Researcher: The target is a bacterial cobalamin-binding protein, and the binder is a 78-residue miniprotein.
Target sequence: MSARIISLLPSATEIVCALGLADQLVGISHECDYPPTIVGRPVLTEPKIDARRASAAIDHDVRALVRDGLSVYRIKIDVLQRLKPDLIITQDQCEVCAVSSTEVERAARDCFGNDVAIVSLKANTLDDILDDIARVAAATDRTSEGAAVIAQMRRRIDAIRERALQVHSRPRVACIEWIEPLMVGGNWIPELVTLAGGRYDLVQPGAHSPTITWVDLVAYAPEAIVVMPCGFKLPQTRTELSQLTDHSEWKTLPAVRNRRVYLADGNAYLNRPGPRIVESAELLAGLIQPGLFAAGIPPGSCARVD
Starting binder: SKFLKELQELFEQMVIASGRVLSRNQAQKLKRHFVEEMRKLAEKKGVDPEDMSKEEIRELFIEWARLNGKEDLAKKMF

Folding the sequences together gives this model.
């Protein structure tokens, strides 16, 4: 009997497919986009406010949603019931949750009782990303396939780390995860920068992405800047970039003076803790140490800010 | 906790009032920042966040909104 799998986040969809389970993926979230072959599967979620709607429609939705409260997206309960999943993969929200369970977990239990397994992904570090792959593999009886995926990811990461031992200097890197408020990448980003031959003193590995002040950024004096807002593709980042580059202290930064400022895809890479975290490492390595790694940059993943 | 629950509701209302569509990950990161800012503000006032009433938390939020140039957004919420 093949398990029927719902994935409620993009990284989980990538894990399921990397384990060879794409045909068992019966439902996805509205944010899932990779691999392209899963686009068109039944969608379990929608944003409560759709920015593509007309302004009058948005005003009506805002009043209704404020009265009802809760999360920024909605679960389509009728779709959930029709799909009859054996496994739901979701994101752990315990750190900032006030309640013991999520809307997803309550809906799943109301519909299916204990007949559905729930796996909550909780990646904060590179090892956590690998552990999440192992946990999904165990829940789907794909332990051998999971071990093979993990082993290949480790080999590729180790190859970058070993070559980066040869570098003569490690530039101070700032990864901008959000422009306003100004946030720098945490979680696995410090590890990726370090293994890629850079220096990242802004955040301890595994700590959540902090906000910093412009005084902090200026004092840090980054020698390379990667602008990679969470969930943004390159065109989206370009539309908001002036909020960062128009700041009075922008031109004082060494990265700006030395033309080492880059846009990088913050949707498919960098902020997605799935199997393509290896491509994110290769992307950062190519930007940070281009003499060693420029050939490894995924096509279309980045651009230099002139 | 009661404080965290009230802040999560206020954050969601604030996002809705802004009309901005956020991904799950974007919302989570911004919510964490908001919770930390509100906790710092309560501590500056010498108040144990866990002892605050719902009305006191709303007043704290209105003060936070003023400090961060978000008064117009707060008016939409209330």
């Amino acid at each position: 009997m093949s398990a029927r799998i719902i994935s409620l986040l993009p990284s989980a969809t990538e894990i399921v497919c990397a384990l060879g389970l794409a045909d068992q993926l019966v439902g996805i979230s509205h944010e899932c986009d990779y691999p392209p072959t899963i686009v068109g599967r039944p969608v379990l979620t929608e944003p409560k406010i759709d920015a593509r709607r007309a302004s009058a429609a948005i005003d009506h939705d805002v009043r209704a949603l404020v009265r009802d409260g809760l999360s920024v997206y909605r679960i389509k309960i009728d779709v959930l019931q029709r799909l009859k999943p054996d496994l739901i993969i979701t994101q752990d929200q315990c750190e900032v949750c006030a309640v013991s369970s999520t809307e997803v977990e309550r809906a799943a239990r109301d519909c299916f009782g204990n007949d559905v397994a729930i796996v909550s992904l909780k990646a904060n570090t590179l090892d956590d990303i690998l552990d999440d792959i192992a946990r999904v593999a165990a829940a789907t009886d794909r332990t051998s396939e999971g071990a093979a995926v993990i082993a290949q990811m480790r080999r590729r990461i180790d190859a970058i780390r070993e070559r980066a031992l040869q570098v003569h200097s490690r530039p101070r890197v700032a990864c901008i995860e959000w422009i306003e408020p100004l946030m720098v990448g945490g979680n696995w980003i410090p590890e990726l920068v370090t293994l890629a031959g850079g220096r990242y003193d802004l955040v301890q590995p595994g700590a959540h992405s902090p906000t910093i002040t412009w005084v902090d950024l200026v004092a840090y004096a980054p020698e390379a800047i990667v602008v990679m807002p969470c969930g943004f593709k390159l065109p989206q980042t370009r539309t908001e970039l002036s909020q960062l580059t128009d700041h009075s202290e922008w031109k004082t930064l060494p990265a700006v003076r030395n033309r080492r400022v880059y846009l990088a895809d913050g949707n498919a890479y960098l902020n997605r803790p799935g199997p393509r975290i290896v491509e994110s490492a290769e992307l950062l390595a190519g930007l940070i140490q281009p003499g060693l790694f420029a050939a490894g940059i995924p096509p279309g993943s980045c651009a230099r800010v002139d | 906790s009661k404080f965290l629950k009230e802040l999560q509701e206020l954050f969601e209302q604030m996002v809705i009032a802004s009309g901005r569509v956020l991904s799950r990950n974007q919302a989570q990161k911004l919510k964490r920042h908001f919770v930390e800012e509100m906790r710092k503000l309560a501590e500056k006032k010498g108040v144990d966040p866990e002892d605050m009433s719902k009305e006191e938390i709303r007043e704290l939020f209105i003060e936070w909104a003023r400090l961060n140039g978000k008064e117009d957004l707060a008016k939409k919420m209330f």

Modeller: The structures and the verdicts on binding are all computed estimates of how good the interface looks, and no experiment stands behind them.

Researcher: The first step makes two swaps in the binder's helix 2, Q28N and H33L. What do the old residues do?

Modeller: Gln28 hydrogen-bonds to the target's Gln91. His33 lies against Pro181, Met183 and Thr211 and also hydrogen-bonds to Thr211. With both swaps, the design is a poorer predicted binder, so the start remains the current lead. The model doesn't settle on a trustworthy arrangement, so no new contacts can be read. One possible reason is that leucine cannot make histidine's hydrogen bond, but the two swaps are not separated.

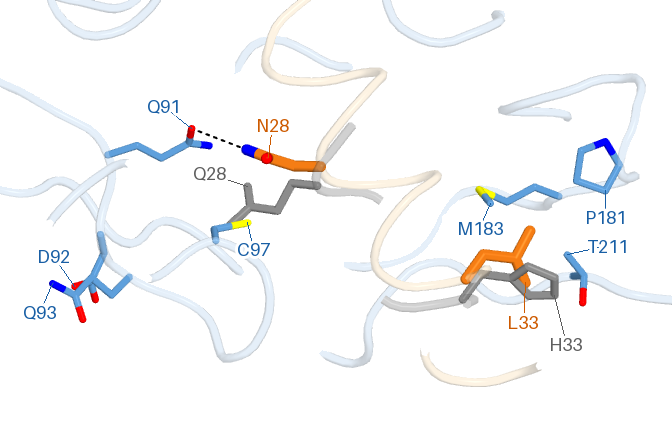
Q28N and H33L, with the old side chains in gray, the new ones in orange and target residues, including Gln91, Pro181, Met183 and Thr211, in blue. Only one of the repeated predictions is pictured each time, with dashes for its possible hydrogen bonds; the text counts only contacts that most of the models share.

Researcher: Next come E12R in helix 1, and K29R and L30I in helix 2.

Modeller: Glu12's side chain hydrogen-bonds to the backbone of target Leu70 and Ser71. Lys29 forms a salt bridge with Glu177 and hydrogen-bonds to Asn187 and Ser209, while Leu30 sits against Trp178 and Pro181. The predicted effect of the trio is strongly negative, and the start stays in front. Again there is no reliable pose to read. E12R reverses a charge, which may contribute, whereas K29R keeps its charge; the step can't apportion blame.

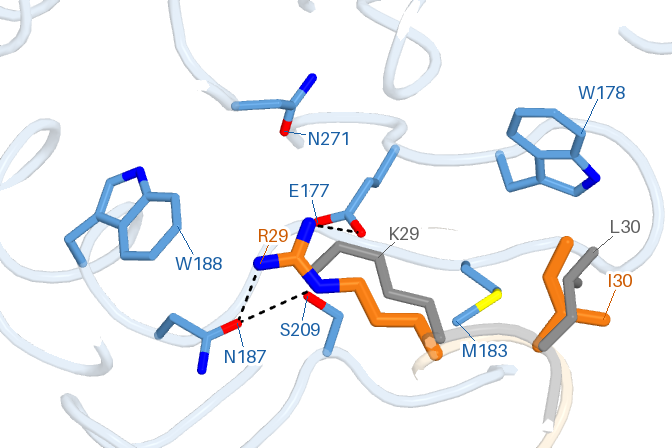
K29R and L30I, shown with target residues including Glu177, Trp178, Asn187 and Ser209.

Researcher: Now V21I and L22R in the loop after helix 1, plus L30F in helix 2. Val21 touches the target's Pro47, Asp50 and Ala51, Leu22 is only loosely near Val72, and Leu30 still covers Trp178 and Pro181. How does that combination do?

Modeller: It is predicted to bind more weakly, and the start is kept. The new contacts can't be trusted here either. Perhaps the larger phenylalanine fits less well where leucine was, but any of the three swaps could be responsible.

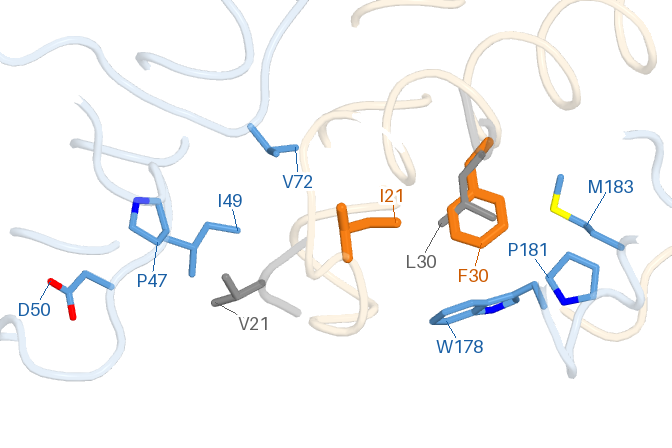
L30F and V21I, shown with target residues including Pro47, Ile49, Asp50, Trp178 and Pro181.

Researcher: A single swap follows at the start of helix 2: R24L. The arginine's side chain hydrogen-bonds to Tyr73 and to the backbone of Leu8 on the target, and its own backbone bonds to Glu31. What happens without it?

Modeller: The modelled interface improves, and R24L is carried forward in the current lead. Leu24 keeps the backbone hydrogen bond to Glu31, adds one to Tyr73, and rests against Leu70, Tyr73 and Gln91. His33 loses its hydrogen bond to Thr211. The likely gain is that an uncharged, greasy side chain suits Leu70 and the ring of Tyr73.

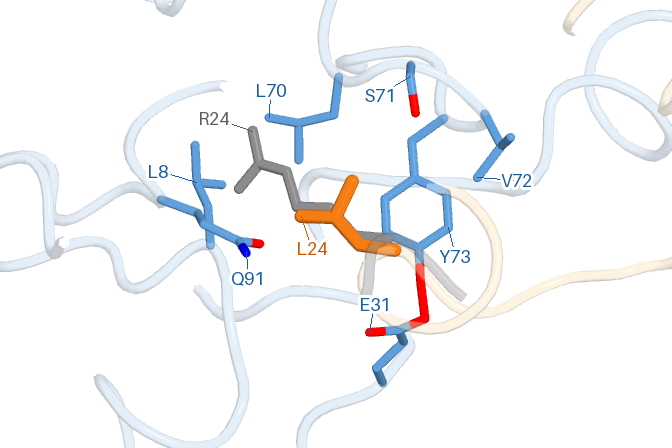
R24L, shown with target residues including Glu31, Leu70, Tyr73 and Gln91.

Researcher: What about S1W at the binder's first residue together with V21F in the loop? Ser1 has no steady contact, and Val21 touches Pro47.

Modeller: The prediction hardly moves, so the current lead stands. Trp1 reaches target Val99 and Phe21 moves to Phe232. Leu22 gains Trp178 and His33 regains its bond to Thr211, but Leu24 loses Gln91, Gln26 its hydrogen bond to the backbone of Cys230, and Lys29 its bond to Ser209. Gains and losses may roughly cancel.

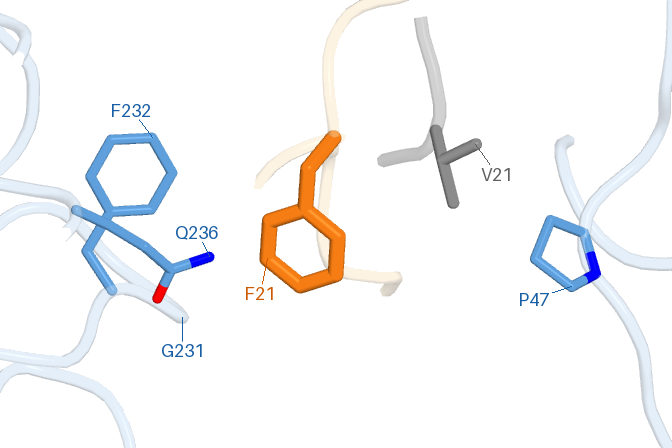
V21F, shown with target residues Pro47, Gly231, Phe232 and Gln236.

Researcher: The next swap is Q28S, alone, in helix 2. It removes the side chain that hydrogen-bonds to Gln91.

Modeller: The design is expected to bind about as well as before, and the current lead keeps Gln28. Ser28 comes only loosely near target Cys97, and Leu24 loses Gln91. Serine is shorter, which probably explains the lost reach, yet the prediction seems not to depend on that hydrogen bond.

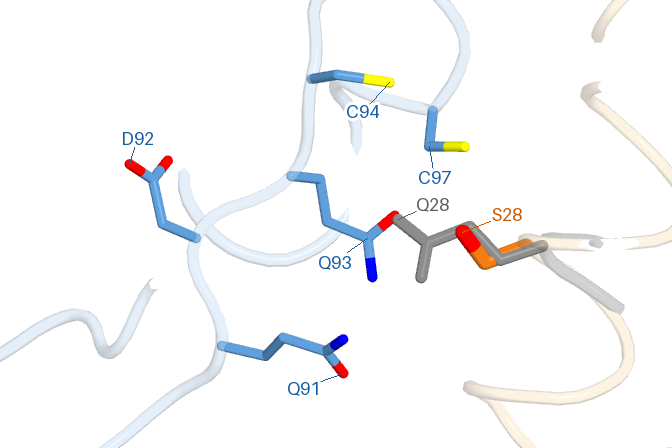
Q28S, shown with target residues including Gln91, Asp92, Cys94 and Cys97.

Researcher: And R32Q, further along helix 2, where the arginine lies against the target's His208?

Modeller: That is a poorer predicted binder, so Arg32 stays. Gln32 still lies against His208, so the listed contacts don't explain the drop. A plausible reason is the lost positive charge: the target's Glu95 is close by, and Arg32 pairs with it in the starting design.

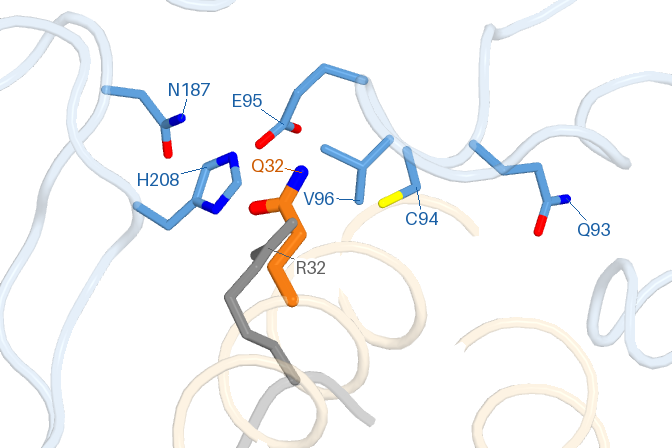
R32Q, shown with target residues including Glu95, Asn187 and His208.

Researcher: Three swaps come next: S1N, E12G and L22R. In the current lead, Ser1 touches nothing steadily, Glu12 rests on Ser71, and Leu22 is loosely near Glu31, Val72 and Tyr73.

Modeller: The modelled interface deteriorates badly, and none of the three is kept. Asn1 is still idle, Gly12 is only near Val66, and Arg22 lies against Phe232. Elsewhere His33 bonds to Thr211 and the binder's Lys70 pairs with Glu180, but Val21 loses Pro47, Leu24 loses Gln91 and Gln26 loses its bond to Cys230. Glycine has no side chain to replace Glu12's contact, which may matter, though the swaps are not tested apart.

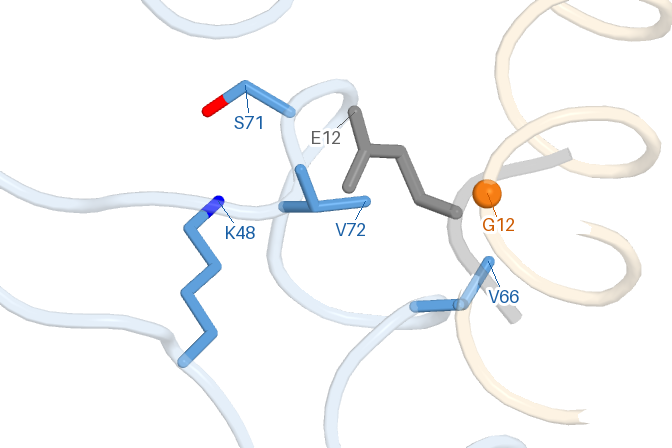
E12G, shown with target residues Lys48, Val66, Ser71 and Val72.

Researcher: Then L30I and K45Y, both in helix 2. Leu30 covers Trp178, while Lys45 has no steady contact.

Modeller: The pair is expected to be a weaker binder, leaving the current lead unchanged. Ile30 still covers Trp178 and Tyr45 still touches nothing steadily, but the binder shifts on the target and His33 loses Met183. Isoleucine's different shape could be behind the shift; the contacts alone don't settle it.

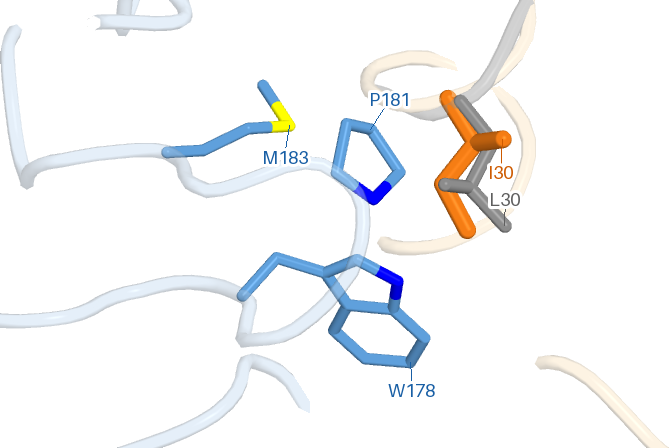
L30I, shown with target residues Trp178, Pro181 and Met183.

Researcher: What do S23T, in the loop, and K31L, in helix 2, do together? Ser23 is loosely near Glu31, Val72 and Tyr73, and Lys31 lies along Val96 and Cys97.

Modeller: Together they are predicted to bind more tightly, and both join R24L in the current lead. Thr23 now rests against target Glu31, and Leu31 holds the same two neighbours as the lysine did. Val21 gains Ile49, while His33 loses Met183. An uncharged leucine probably suits Val96 better than lysine does, but the step doesn't show which swap helps.

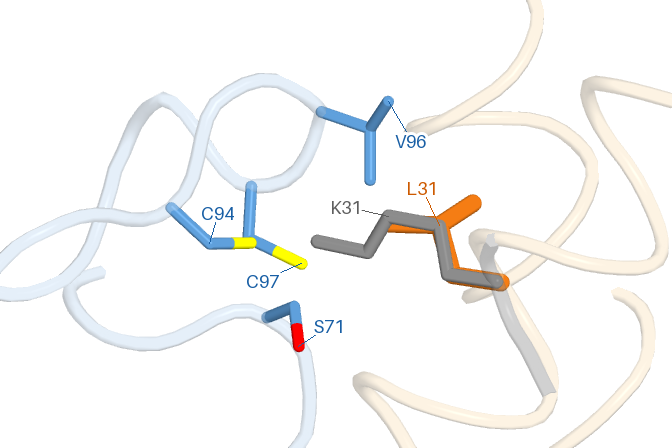
K31L, shown with target residues Ser71, Cys94, Val96 and Cys97.

Researcher: Next, E12K in helix 1 and Q28I in helix 2. What is at stake?

Modeller: Glu12 now pairs with target Lys48 and touches Ser71; Gln28 hydrogen-bonds to Gln91 and sits against Cys94. With both swapped, the predicted effect is negative, so both old residues stay. Lys12 faces Lys48 with the same charge, and Ile28 is only loosely near Gln91, Gln93 and Cys94. Ile16 also loses Arg52, and Val21 loses Ile49. Repulsion between the two lysines is a likely contributor, though Q28I may share the cost.

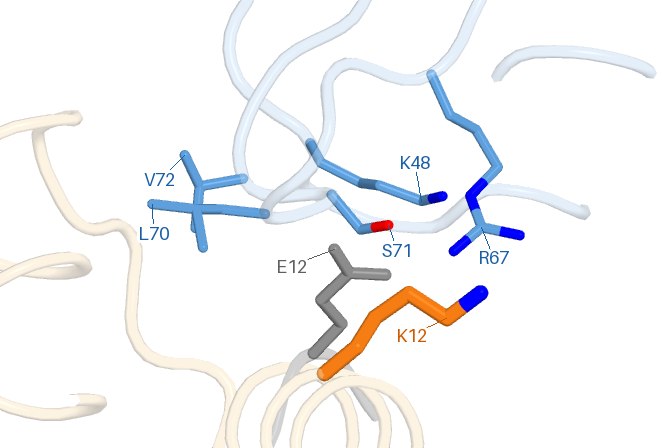
E12K, shown with target residues including Lys48, Leu70 and Ser71.

Researcher: Now K5F in helix 1, with N25M and H33Y in helix 2. Lys5 has no steady contact in the current lead, Asn25 hydrogen-bonds to Gln91, and His33 lies against Pro181 and Thr211.

Modeller: This trio is a better predicted binder, and all three swaps are carried forward. Phe5 covers target Ala98, Met25 reaches Cys230, Asn271 and Pro273, and Tyr33 keeps Pro181 and Thr211. Phe11 and Leu31 both gain Leu70, and Lys29 regains Asn187, while Glu12 loses Ser71 and Leu30 loses Pro181. More apolar contact is the likely benefit, shared among swaps that aren't separated.

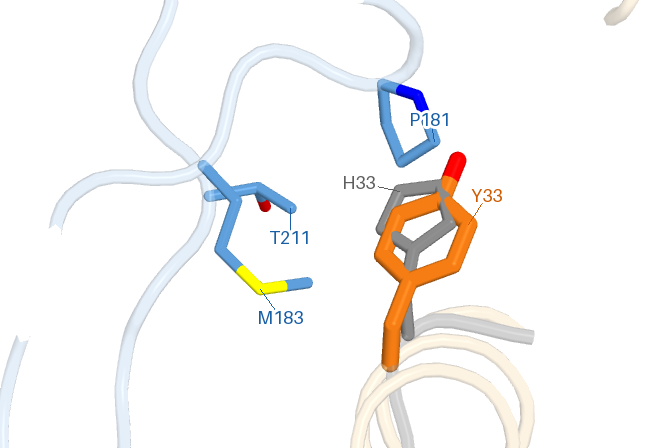
H33Y, shown with target residues Pro181, Met183 and Thr211.

Researcher: Does Q13M in helix 1 change anything? The glutamine rests on Val62.

Modeller: Very little: the predicted binding is about level, and Gln13 stays. Met13 is only loosely near Val62. Either side chain seems to be tolerated at this spot.

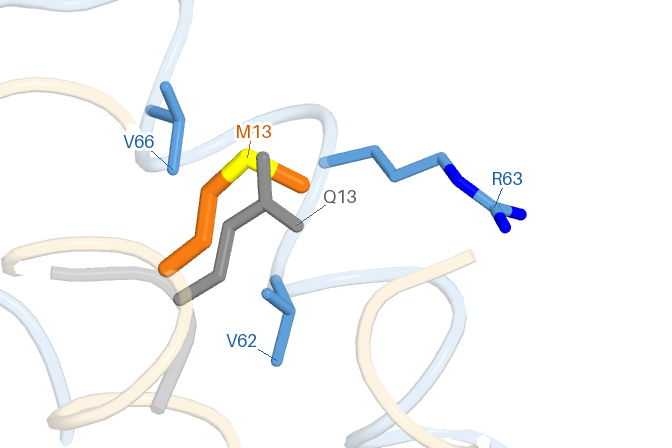
Q13M, shown with target residues Val62, Arg63 and Val66.

Researcher: And Q13M with Q8N, also in helix 1? Gln8 hydrogen-bonds to the backbone of Gly69 and Ala98 and touches Leu70.

Modeller: The modelled interface is again essentially unchanged, and the current lead holds. Asn8 hydrogen-bonds to the backbone of Val96 and Ala98 and touches Cys97 and Ala98; Met13 moves to Arg63. Asparagine is also a polar amide, which may be why it can still bond to the target's backbone.

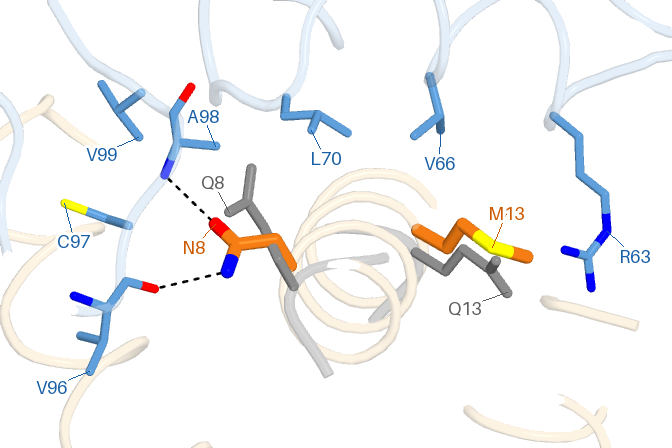
Q8N and Q13M, shown with target residues including Arg63, Leu70, Val96 and Ala98.

Researcher: The next step pairs Q13M with E9K, one turn or so earlier in helix 1. Glu9 forms a salt bridge with Arg63 and also touches Val66.

Modeller: No real change is predicted, so Glu9 and Gln13 remain. Lys9 keeps Val66 but loses the salt bridge, and Met13 rests on Val62. Losing that charge pair would be expected to cost something, and the contacts don't explain why it doesn't.

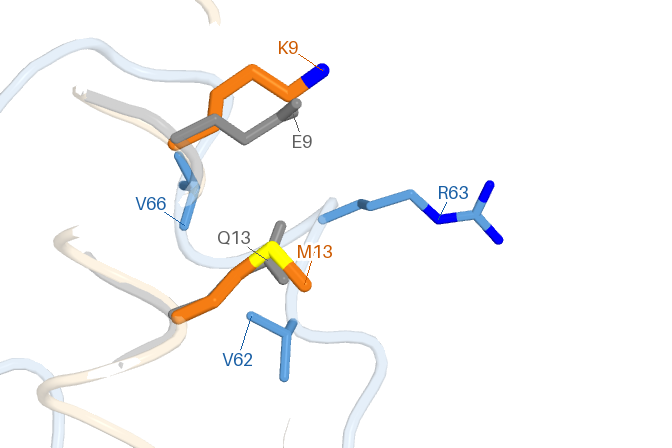
E9K and Q13M, shown with target residues Val62, Arg63 and Val66.

Researcher: What about L73I in helix 4, where the leucine has no steady contact with the target?

Modeller: The prediction stays level, and Leu73 is retained. Ile73 doesn't touch the target either, although Val21 loses Ile49. A similar apolar residue away from the interface would plausibly matter little.

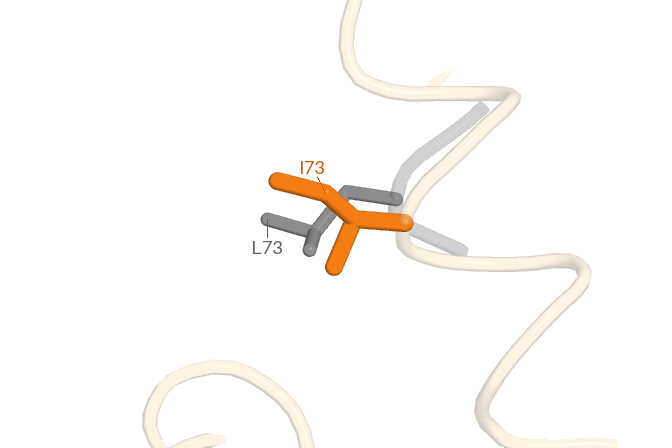
L73I, a position with no target residue close enough to be drawn.

Researcher: Then F11I and E12K, neighbours in helix 1. Phe11 covers Leu70; Glu12 touches Val66 and Leu70 and hydrogen-bonds to the backbone of Ser71.

Modeller: The double swap is predicted to bind more weakly, and the current lead is unchanged. Ile11 finds no steady contact, and Lys12 again sits near Lys48 with like charge. Leu31 gains Cys97 and Arg32 gains Cys94, but Phe5 and Gln8 lose contacts with Ala98, and Gln28 loses Cys94. Like charges at position 12 are a likely part of the cost; the smaller side chain at 11 may be another.

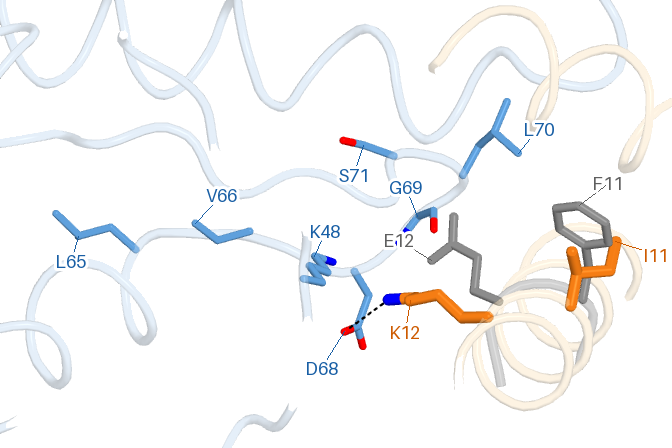
E12K and F11I, shown with target residues including Lys48, Val66, Leu70 and Ser71.

Researcher: So which design comes out on top?

Modeller: The one carrying K5F, S23T, R24L, N25M, K31L and H33Y. It is predicted to be a far stronger binder than the start.
Best design: SKFLFELQELFEQMVIASGRVLTLMQAQKLLRYFVEEMRKLAEKKGVDPEDMSKEEIRELFIEWARLNGKEDLAKKMF

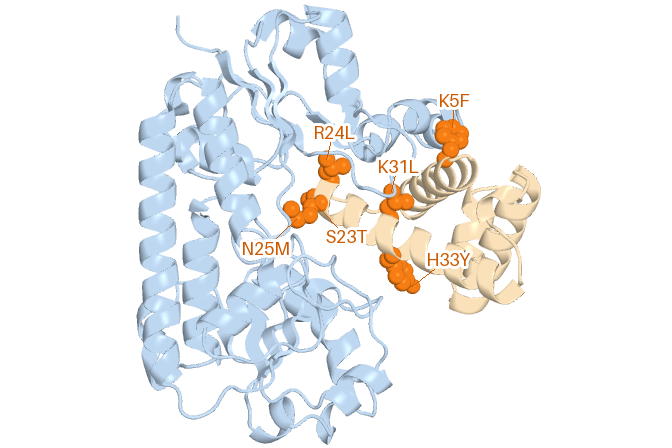
The whole complex, with the target in pale blue, the binder in pale orange and the side chains that differ from the start as orange spheres.

Researcher: What does this target want from a binder?

Modeller: The predictions favor a helix 2 that is mostly apolar where it meets the target, with charges at a few chosen points. Leucine at 24, against Leu70 and Tyr73, has the clearest support because it was tested alone. Leu31 near Val96, Met25 by Cys230 and Pro273, Tyr33 on Pro181 and Thr211, and Phe5 on Ala98 all belong to the best design, but they arrived in groups, so their separate worth is unknown.

Researcher: And the charged positions?

Modeller: Keep Arg32 near Glu95 and His208; losing its charge alone weakens the prediction. Lys29 pairs with Glu177, though its only swap came in a group. Glu12 suits the patch around Lys48 and Ser71: arginine, glycine and lysine there all appear in poorer designs, always with other swaps.

Researcher: What should be avoided?

Modeller: Avoid a positive charge at 12, and be wary of replacing Leu30, since isoleucine and phenylalanine occur only in designs that fall behind. Arginine at 22 has the same mixed but unfavorable record. Positions 8, 9 and 13 look more forgiving, and serine at 28 costs little, while isoleucine there appears only in a weaker pair.